Biochemist: What is the target?

Structural biologist: A Micromonosporaceae nucleotidyl transferase, the AbiEii toxin of a type IV toxin-antitoxin system. The site spans helices, strands and loops, mixing charged and hydrophobic side chains.

Biochemist: The target sequence is MEYHARVARVALAAASDYGFALAGGQALIAHGVVSRPTSDIDLFTDRDDGVRDAAETVAAALARAGFDVTEVAETAELFDGFDHSMAEFEIHDADSADSAVRLQLVRFDRDRPPVLLEIGPVLHLDDLIGMKVAALAARAEPRDFIDVAAALDRYGRDRLVALGMRADPALTPSELADAVRRLDRMPDEVFHLYGLGTTENAGEIAAVRRAFEDWPRH

The starting minibinder, with 65 residues, is MREEKREKIIKILKQEMKHIRKIRDKLPSDPGAIVEIVKILDFLSTRAWFIYRQIRKRWRKEEKE

A model of the two together, with the target as the first chain:
């Protein structure tokens, strides 16, 4: 059993009564959309008080499962109640101090109810992909292009963009165009870190680039 | 005025995310060090993105009141 999956199962089981579902890259893996490595575990709830209600329960459950758990309590207080929007934990296997995992409990709105998969409640793929398109536009990272490209066969470009704009109403077409131009400038080497472009995966980087060929650059 | 300050904060956070990806593009060729640096940069970028979304949600809620 993979270390990340074990942490995710314990945390998700403890947090599910507070409306949490697995999100982020681990959720895309759980849906079978991607297989790239990912190191963080993200749990989202749409309940306004869910983060603080779940935080102690999650930490206690992980400790009972044998993990060393520390809440990352530092807050650059941007507004009152930020600790109700987000909680962060560093998690170490007691037997391997080098195996740190970050766990994040975050409050986000969602359009669809979570689906129950083998690992537990997982954010609906529509919500996951909308969040990924919004993240791609804002930060334009190799993992975002990998993930959105993997969803393109299921959704098509116009629906992907619409989901992104629903997930982040501040998103503009100009930001998406800027992000796609950044893909054009990314060296292939940044994708190697996600398992693309090895001998066994020689065409995968080209496939990611082809997925965005017809997206506007202006 | 309140809306102007919110837009400025959002712009700053977006610029920090852009800065993070420029650093990633220039990382050294040592594969072990690169993997660990990329994990740190991915976490900081994820955190910045989540913070940005919480600020945007809060301001959208205040506009409806």

Structural biologist: All structures and outcomes here are predicted, not measured. The starting binder has no reliable pose. Each trial is compared with the incumbent, the best design so far.

Biochemist: Will the target be bound less tightly after Asp42Leu?

Structural biologist: Yes, less tightly, by prediction. Neither version docks convincingly, so contacts cannot explain it.

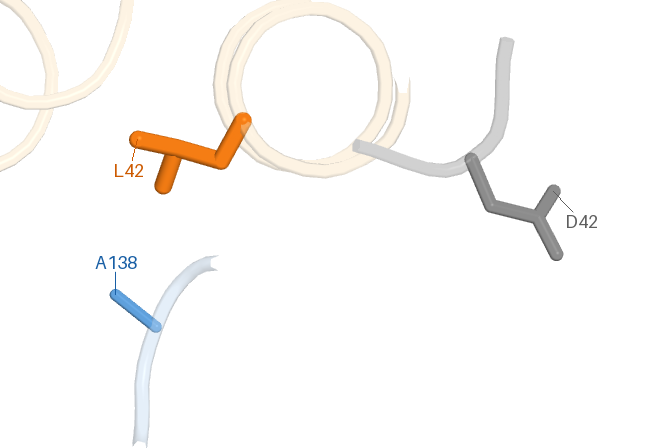
Asp42Leu near target Ala138, with the old binder overlaid on the new pose (old side chain gray, new orange, target blue). Only one of the repeated predictions is pictured each time, with dashes for its possible hydrogen bonds; only those that persist from model to model count as bonds in the text.

Biochemist: Classify Asp25Glu/Lys57Arg: enhancing, neutral or detrimental?

Structural biologist: Enhancing, in the model. A credible pose emerges, with Glu25 forming a salt bridge to target Arg182, and Arg57 to target Asp48 and Asp109, despite nearby Arg107. Longer reach may help either residue. The pair becomes the incumbent.

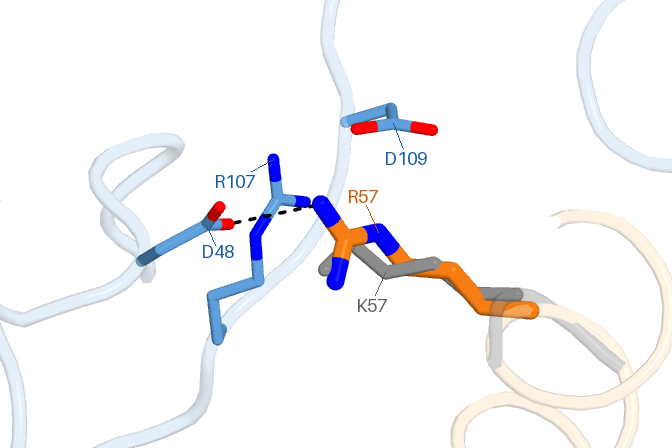
Lys57Arg with target Asp48, Arg107 and Asp109.

Biochemist: What's the verdict on Ser45Lys?

Structural biologist: Unfavourable, with weaker predicted binding. Ser45 hydrogen-bonds to target Glu141; with lysine the pose becomes uncertain. A long cation may fit poorly near the target's arginines.

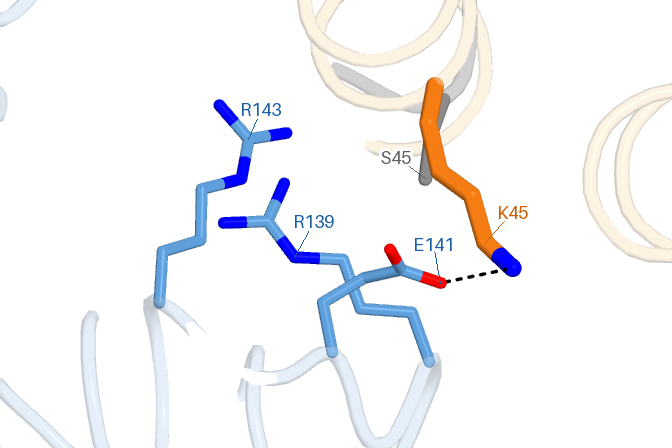
Ser45Lys with target Arg139, Glu141 and Arg143.

Biochemist: Does binding survive Ile51Leu/Arg58Glu intact?

Structural biologist: No, it is predicted to weaken. Ile51 lies against target Leu78 and Phe82, while Arg58 touches Phe79 and hydrogen-bonds to Asp80's backbone. The mutant docks unreliably, and either change could be responsible.

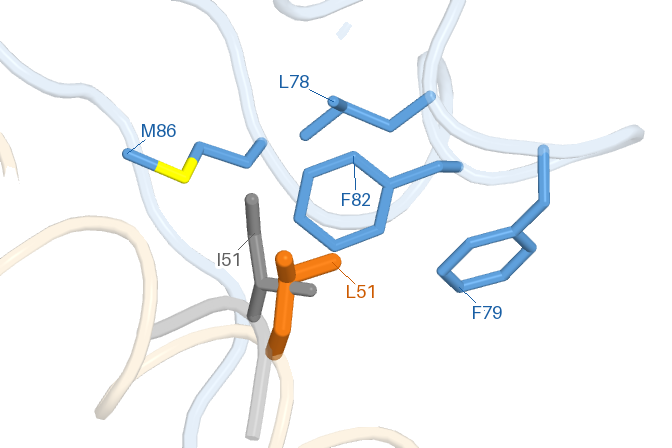
Ile51Leu with target Leu78, Phe79, Phe82 and Met86.

Biochemist: Tell me if Arg53Ile compromises binding.

Structural biologist: It doesn't; it strengthens predicted binding, and is kept. Isoleucine retains contact with target Phe108 and Asp168 but drops a hydrogen bond to Ala167's backbone. A hydrophobe probably suits that aromatic neighbour. Elsewhere, binder Arg24 gains target Leu193 and binder Tyr52 gains Ala138, while Glu25's salt bridge disappears.

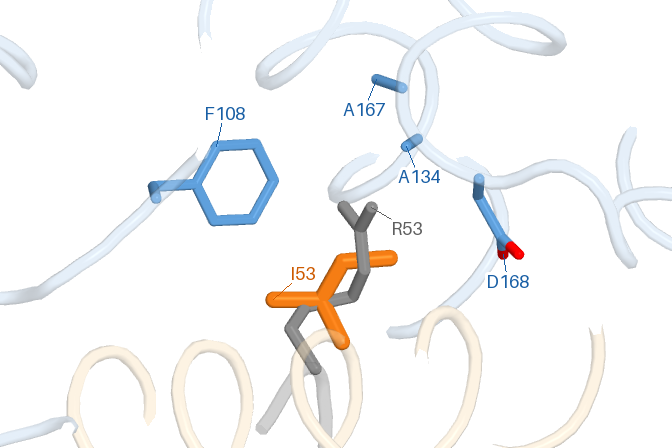
Arg53Ile with target Phe108, Ala134, Ala167 and Asp168.

Biochemist: Will the target be bound less tightly after Arg21Asn/Thr46Asp?

Structural biologist: No, more tightly, says the model, so both stay. Asn21 sheds arginine's like-charge encounter with target Arg182 and hydrogen-bonds to the backbone of Ala140 as well as Arg139. Asp46 trades threonine's hydrogen bonds for salt bridges with target Arg139 and Arg143, despite the target's nearby Asp40 and Asp42. Either could supply the gain.

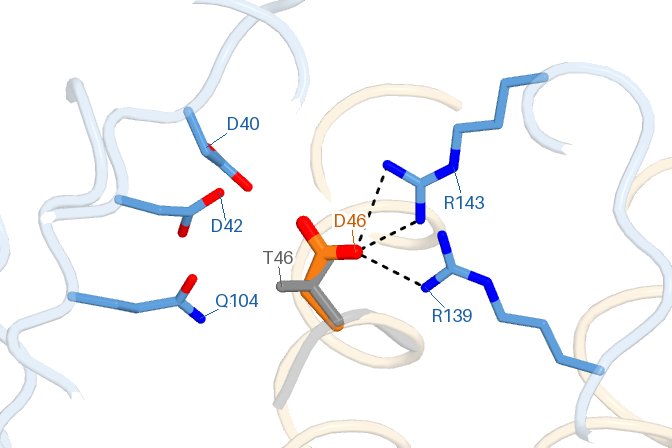
Thr46Asp with target Asp40, Asp42, Arg139 and Arg143.

Biochemist: How would you classify Asp42Gly/Phe50Tyr?

Structural biologist: Detrimental to computed affinity. Glycine keeps a backbone hydrogen bond to target Arg143 but loses aspartate's packing there and its hydrogen bond to Tyr194. Tyr50 preserves phenylalanine's packing and adds a hydrogen bond to the target's own Asp42. I suspect glycine, which also destabilises helices, but neither mutation is isolated.

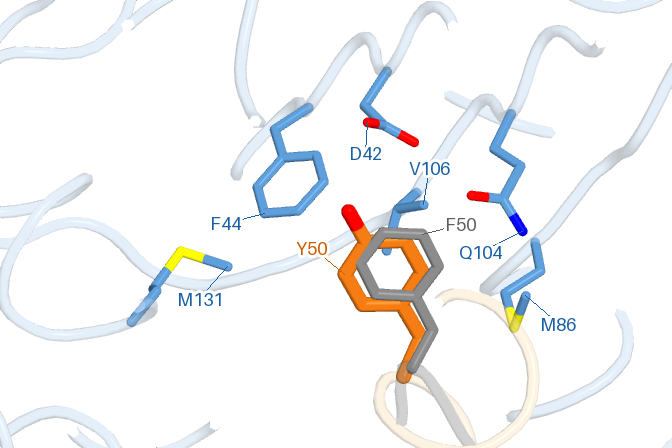
Phe50Tyr with target Asp42, Phe44, Met86, Gln104 and Val106.

Biochemist: What's the verdict on Lys39His?

Structural biologist: Favourable: modelled binding improves, giving a new incumbent. Histidine still touches target Ser39 but loses lysine's hydrogen bond to Ser99. Binder Arg24 gains target Val190, while binder Leu27 leaves Leu193. These exchanges don't clearly explain the improvement.

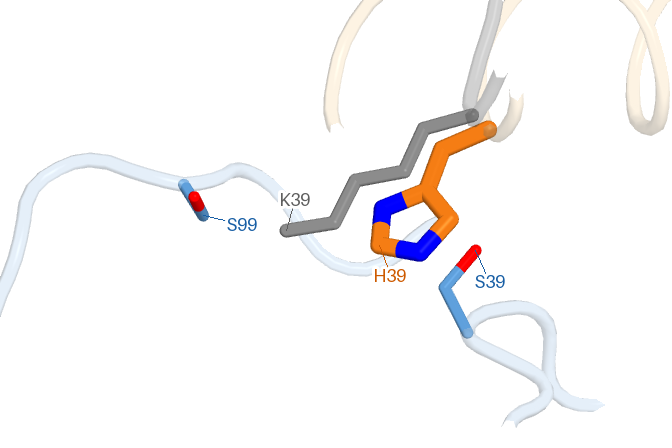
Lys39His with target Ser39 and Ser99.

Biochemist: Does binding survive Ile51Ala intact?

Structural biologist: Yes, essentially intact in the prediction. Isoleucine's contact with target Phe82 goes, and alanine finds no steady partner, suggesting bulk is dispensable here. The incumbent stands.

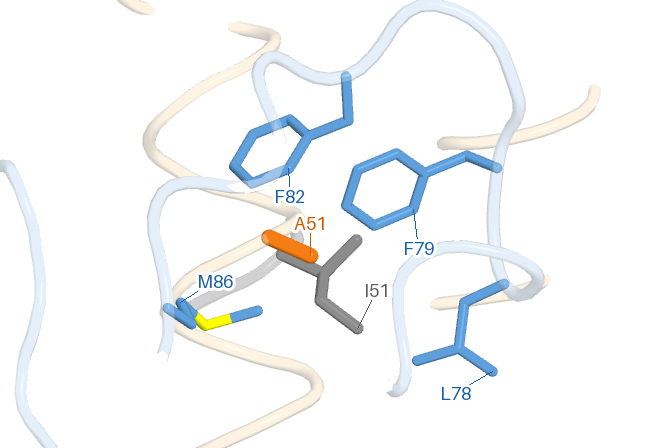
Ile51Ala with target Leu78, Phe79, Phe82 and Met86.

Biochemist: Tell me if Pro28Ala/Ile55Ala compromises binding.

Structural biologist: Yes, predicted binding is severely compromised. Ala28 touches target Glu189, Val190 and Leu193, where proline only grazes Leu193. But Ala55 hardly reaches target Phe79, which isoleucine covers, and binder Val38 loses target Tyr194. Lost hydrophobic packing or a looser binder loop could be responsible.

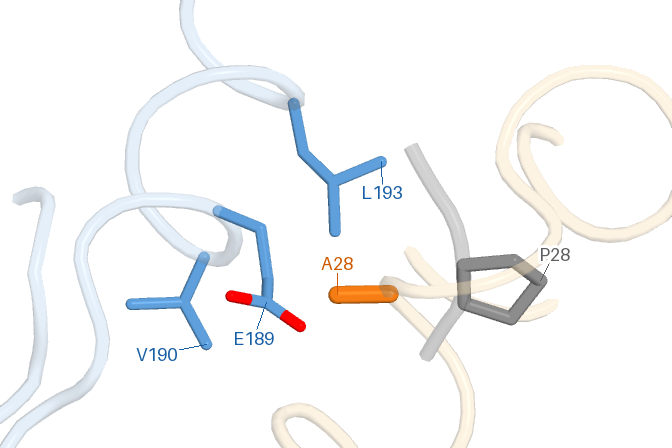
Pro28Ala with target Glu189, Val190 and Leu193, the old binder overlaid on the new pose.

Biochemist: Will the target be bound less tightly after Asn21Ile/Arg60Trp?

Structural biologist: Yes, far less tightly, by prediction. Isoleucine cannot make asparagine's hydrogen bonds to the target backbone, and binder Arg24 loses target Val190, Leu193 and Tyr194. Trp60 keeps target Pro169 and adds Ala170. The losses suggest position 21, though tryptophan may contribute.

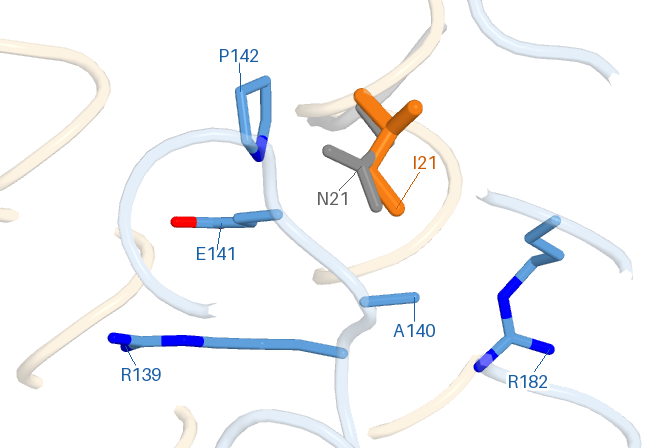
Asn21Ile with target Arg139, Ala140, Glu141, Pro142 and Arg182.

Biochemist: Is Tyr52Trp enhancing, neutral or detrimental?

Structural biologist: Detrimental, in the model. Both rings rest on target Ala138, but binder Arg24 loses target Val190. Perhaps the larger ring shifts the binder without finding new partners.

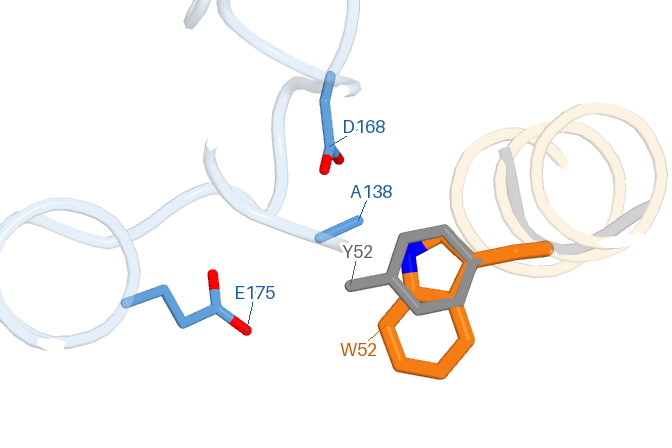
Tyr52Trp with target Ala138, Asp168 and Glu175.

Biochemist: What's the verdict on Ser29Arg/Ile51Ala?

Structural biologist: Neutral. Predicted binding is about unchanged, so neither is kept. Arg29 leans on target Glu189, which serine only brushes, but forms no salt bridge. Ala51 here retains the contact with target Phe82.

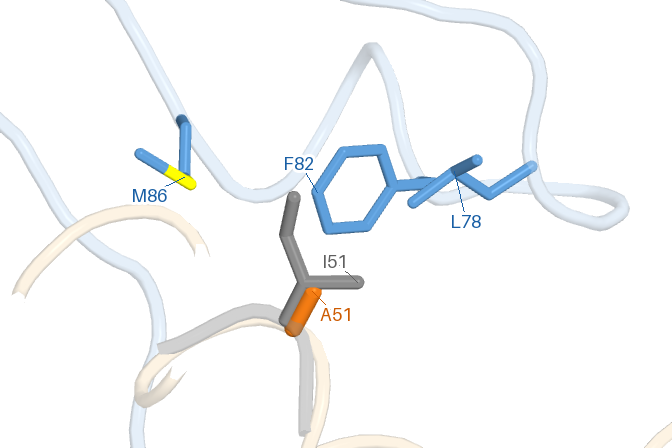
Ile51Ala with target Leu78, Phe82 and Met86.

Biochemist: Does binding survive Asp46Leu intact?

Structural biologist: No, it is expected to weaken. Leucine touches target Asp40 but forfeits the salt bridges to Arg139 and Arg143, and binder Asp42 loses its bridge to Arg143 too. Pairing with those arginines apparently outweighs repulsion from the target's aspartates.

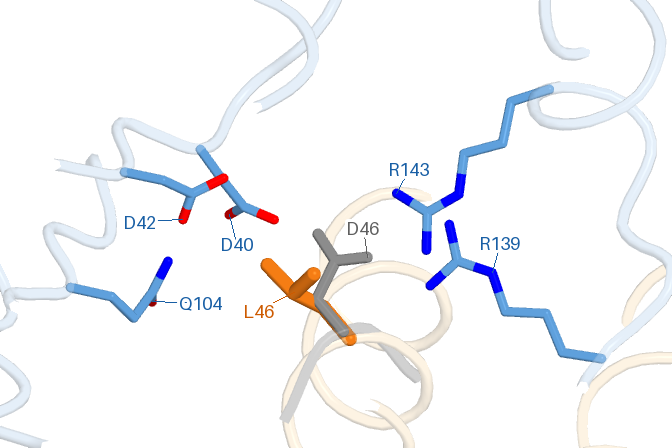
Asp46Leu with target Asp40, Asp42, Arg139 and Arg143.

Biochemist: Tell me if Ile34Pro/Ile51Ala compromises binding.

Structural biologist: It doesn't; modelled binding strengthens, and both are kept. Ile34 only skims target Leu193, Pro34 has no steady contact, and Ala51 still meets target Phe82. Binder Leu27, Ser29 and Gln54 gain target Leu193, His192 and Phe79, respectively. Since Ile51Ala alone is neutral, proline probably matters, perhaps by stiffening the binder's loop.

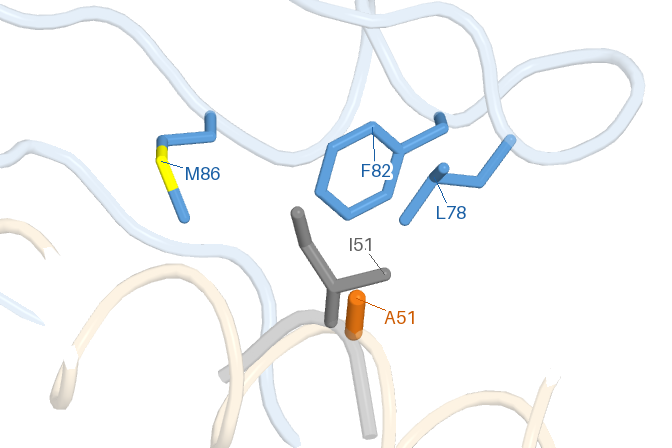
Ile51Ala with target Leu78, Phe82 and Met86.

Biochemist: Which design is best overall?

Structural biologist: That one, carrying Arg21Asn/Asp25Glu/Ile34Pro/Lys39His/Thr46Asp/Ile51Ala/Arg53Ile/Lys57Arg. It has a confident interface and far better predicted binding than the start.

Its sequence is MREEKREKIIKILKQEMKHINKIREKLPSDPGAPVEIVHILDFLSDRAWFAYIQIRRRWRKEEKE

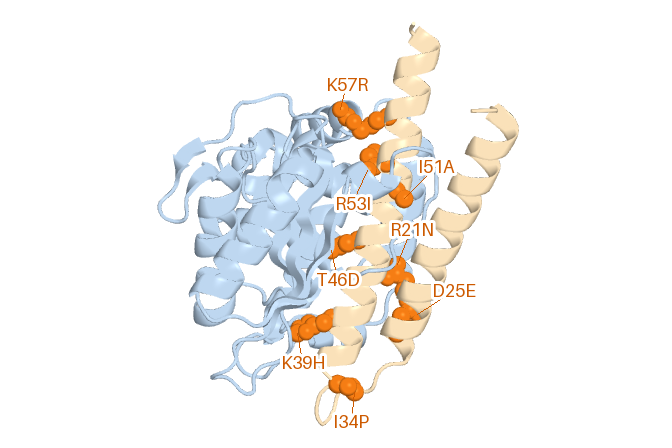
The final complex, target pale blue and binder pale orange, with side chains that differ from the start as orange spheres.

Biochemist: What does this target want from a binder?

Structural biologist: The predictions favour a second helix that matches both charge and hydrophobicity. Binder Asp42 and Asp46 pair with target Arg143, and Asp46 also with Arg139, while Ser45 hydrogen-bonds to Glu141. Binder Arg47, Arg56 and Arg57 meet target Glu88, Asp168 and Asp109, respectively. Hydrophobic contact comes from binder Trp49 on target Met131, Phe50 on Met86 and Val106, Ile53 on Phe108, and Ile55 on Phe79; alanine suffices at 51. On the first helix, polar Asn21 binds the target backbone, and Arg24 lies across target Val190, Leu193 and Tyr194.

The predictions disfavour leucine at 42 or 46, lysine at 45 and tryptophan at 52. They also argue against removing Asn21, Pro28 or Ile55, though that evidence comes only from paired mutations.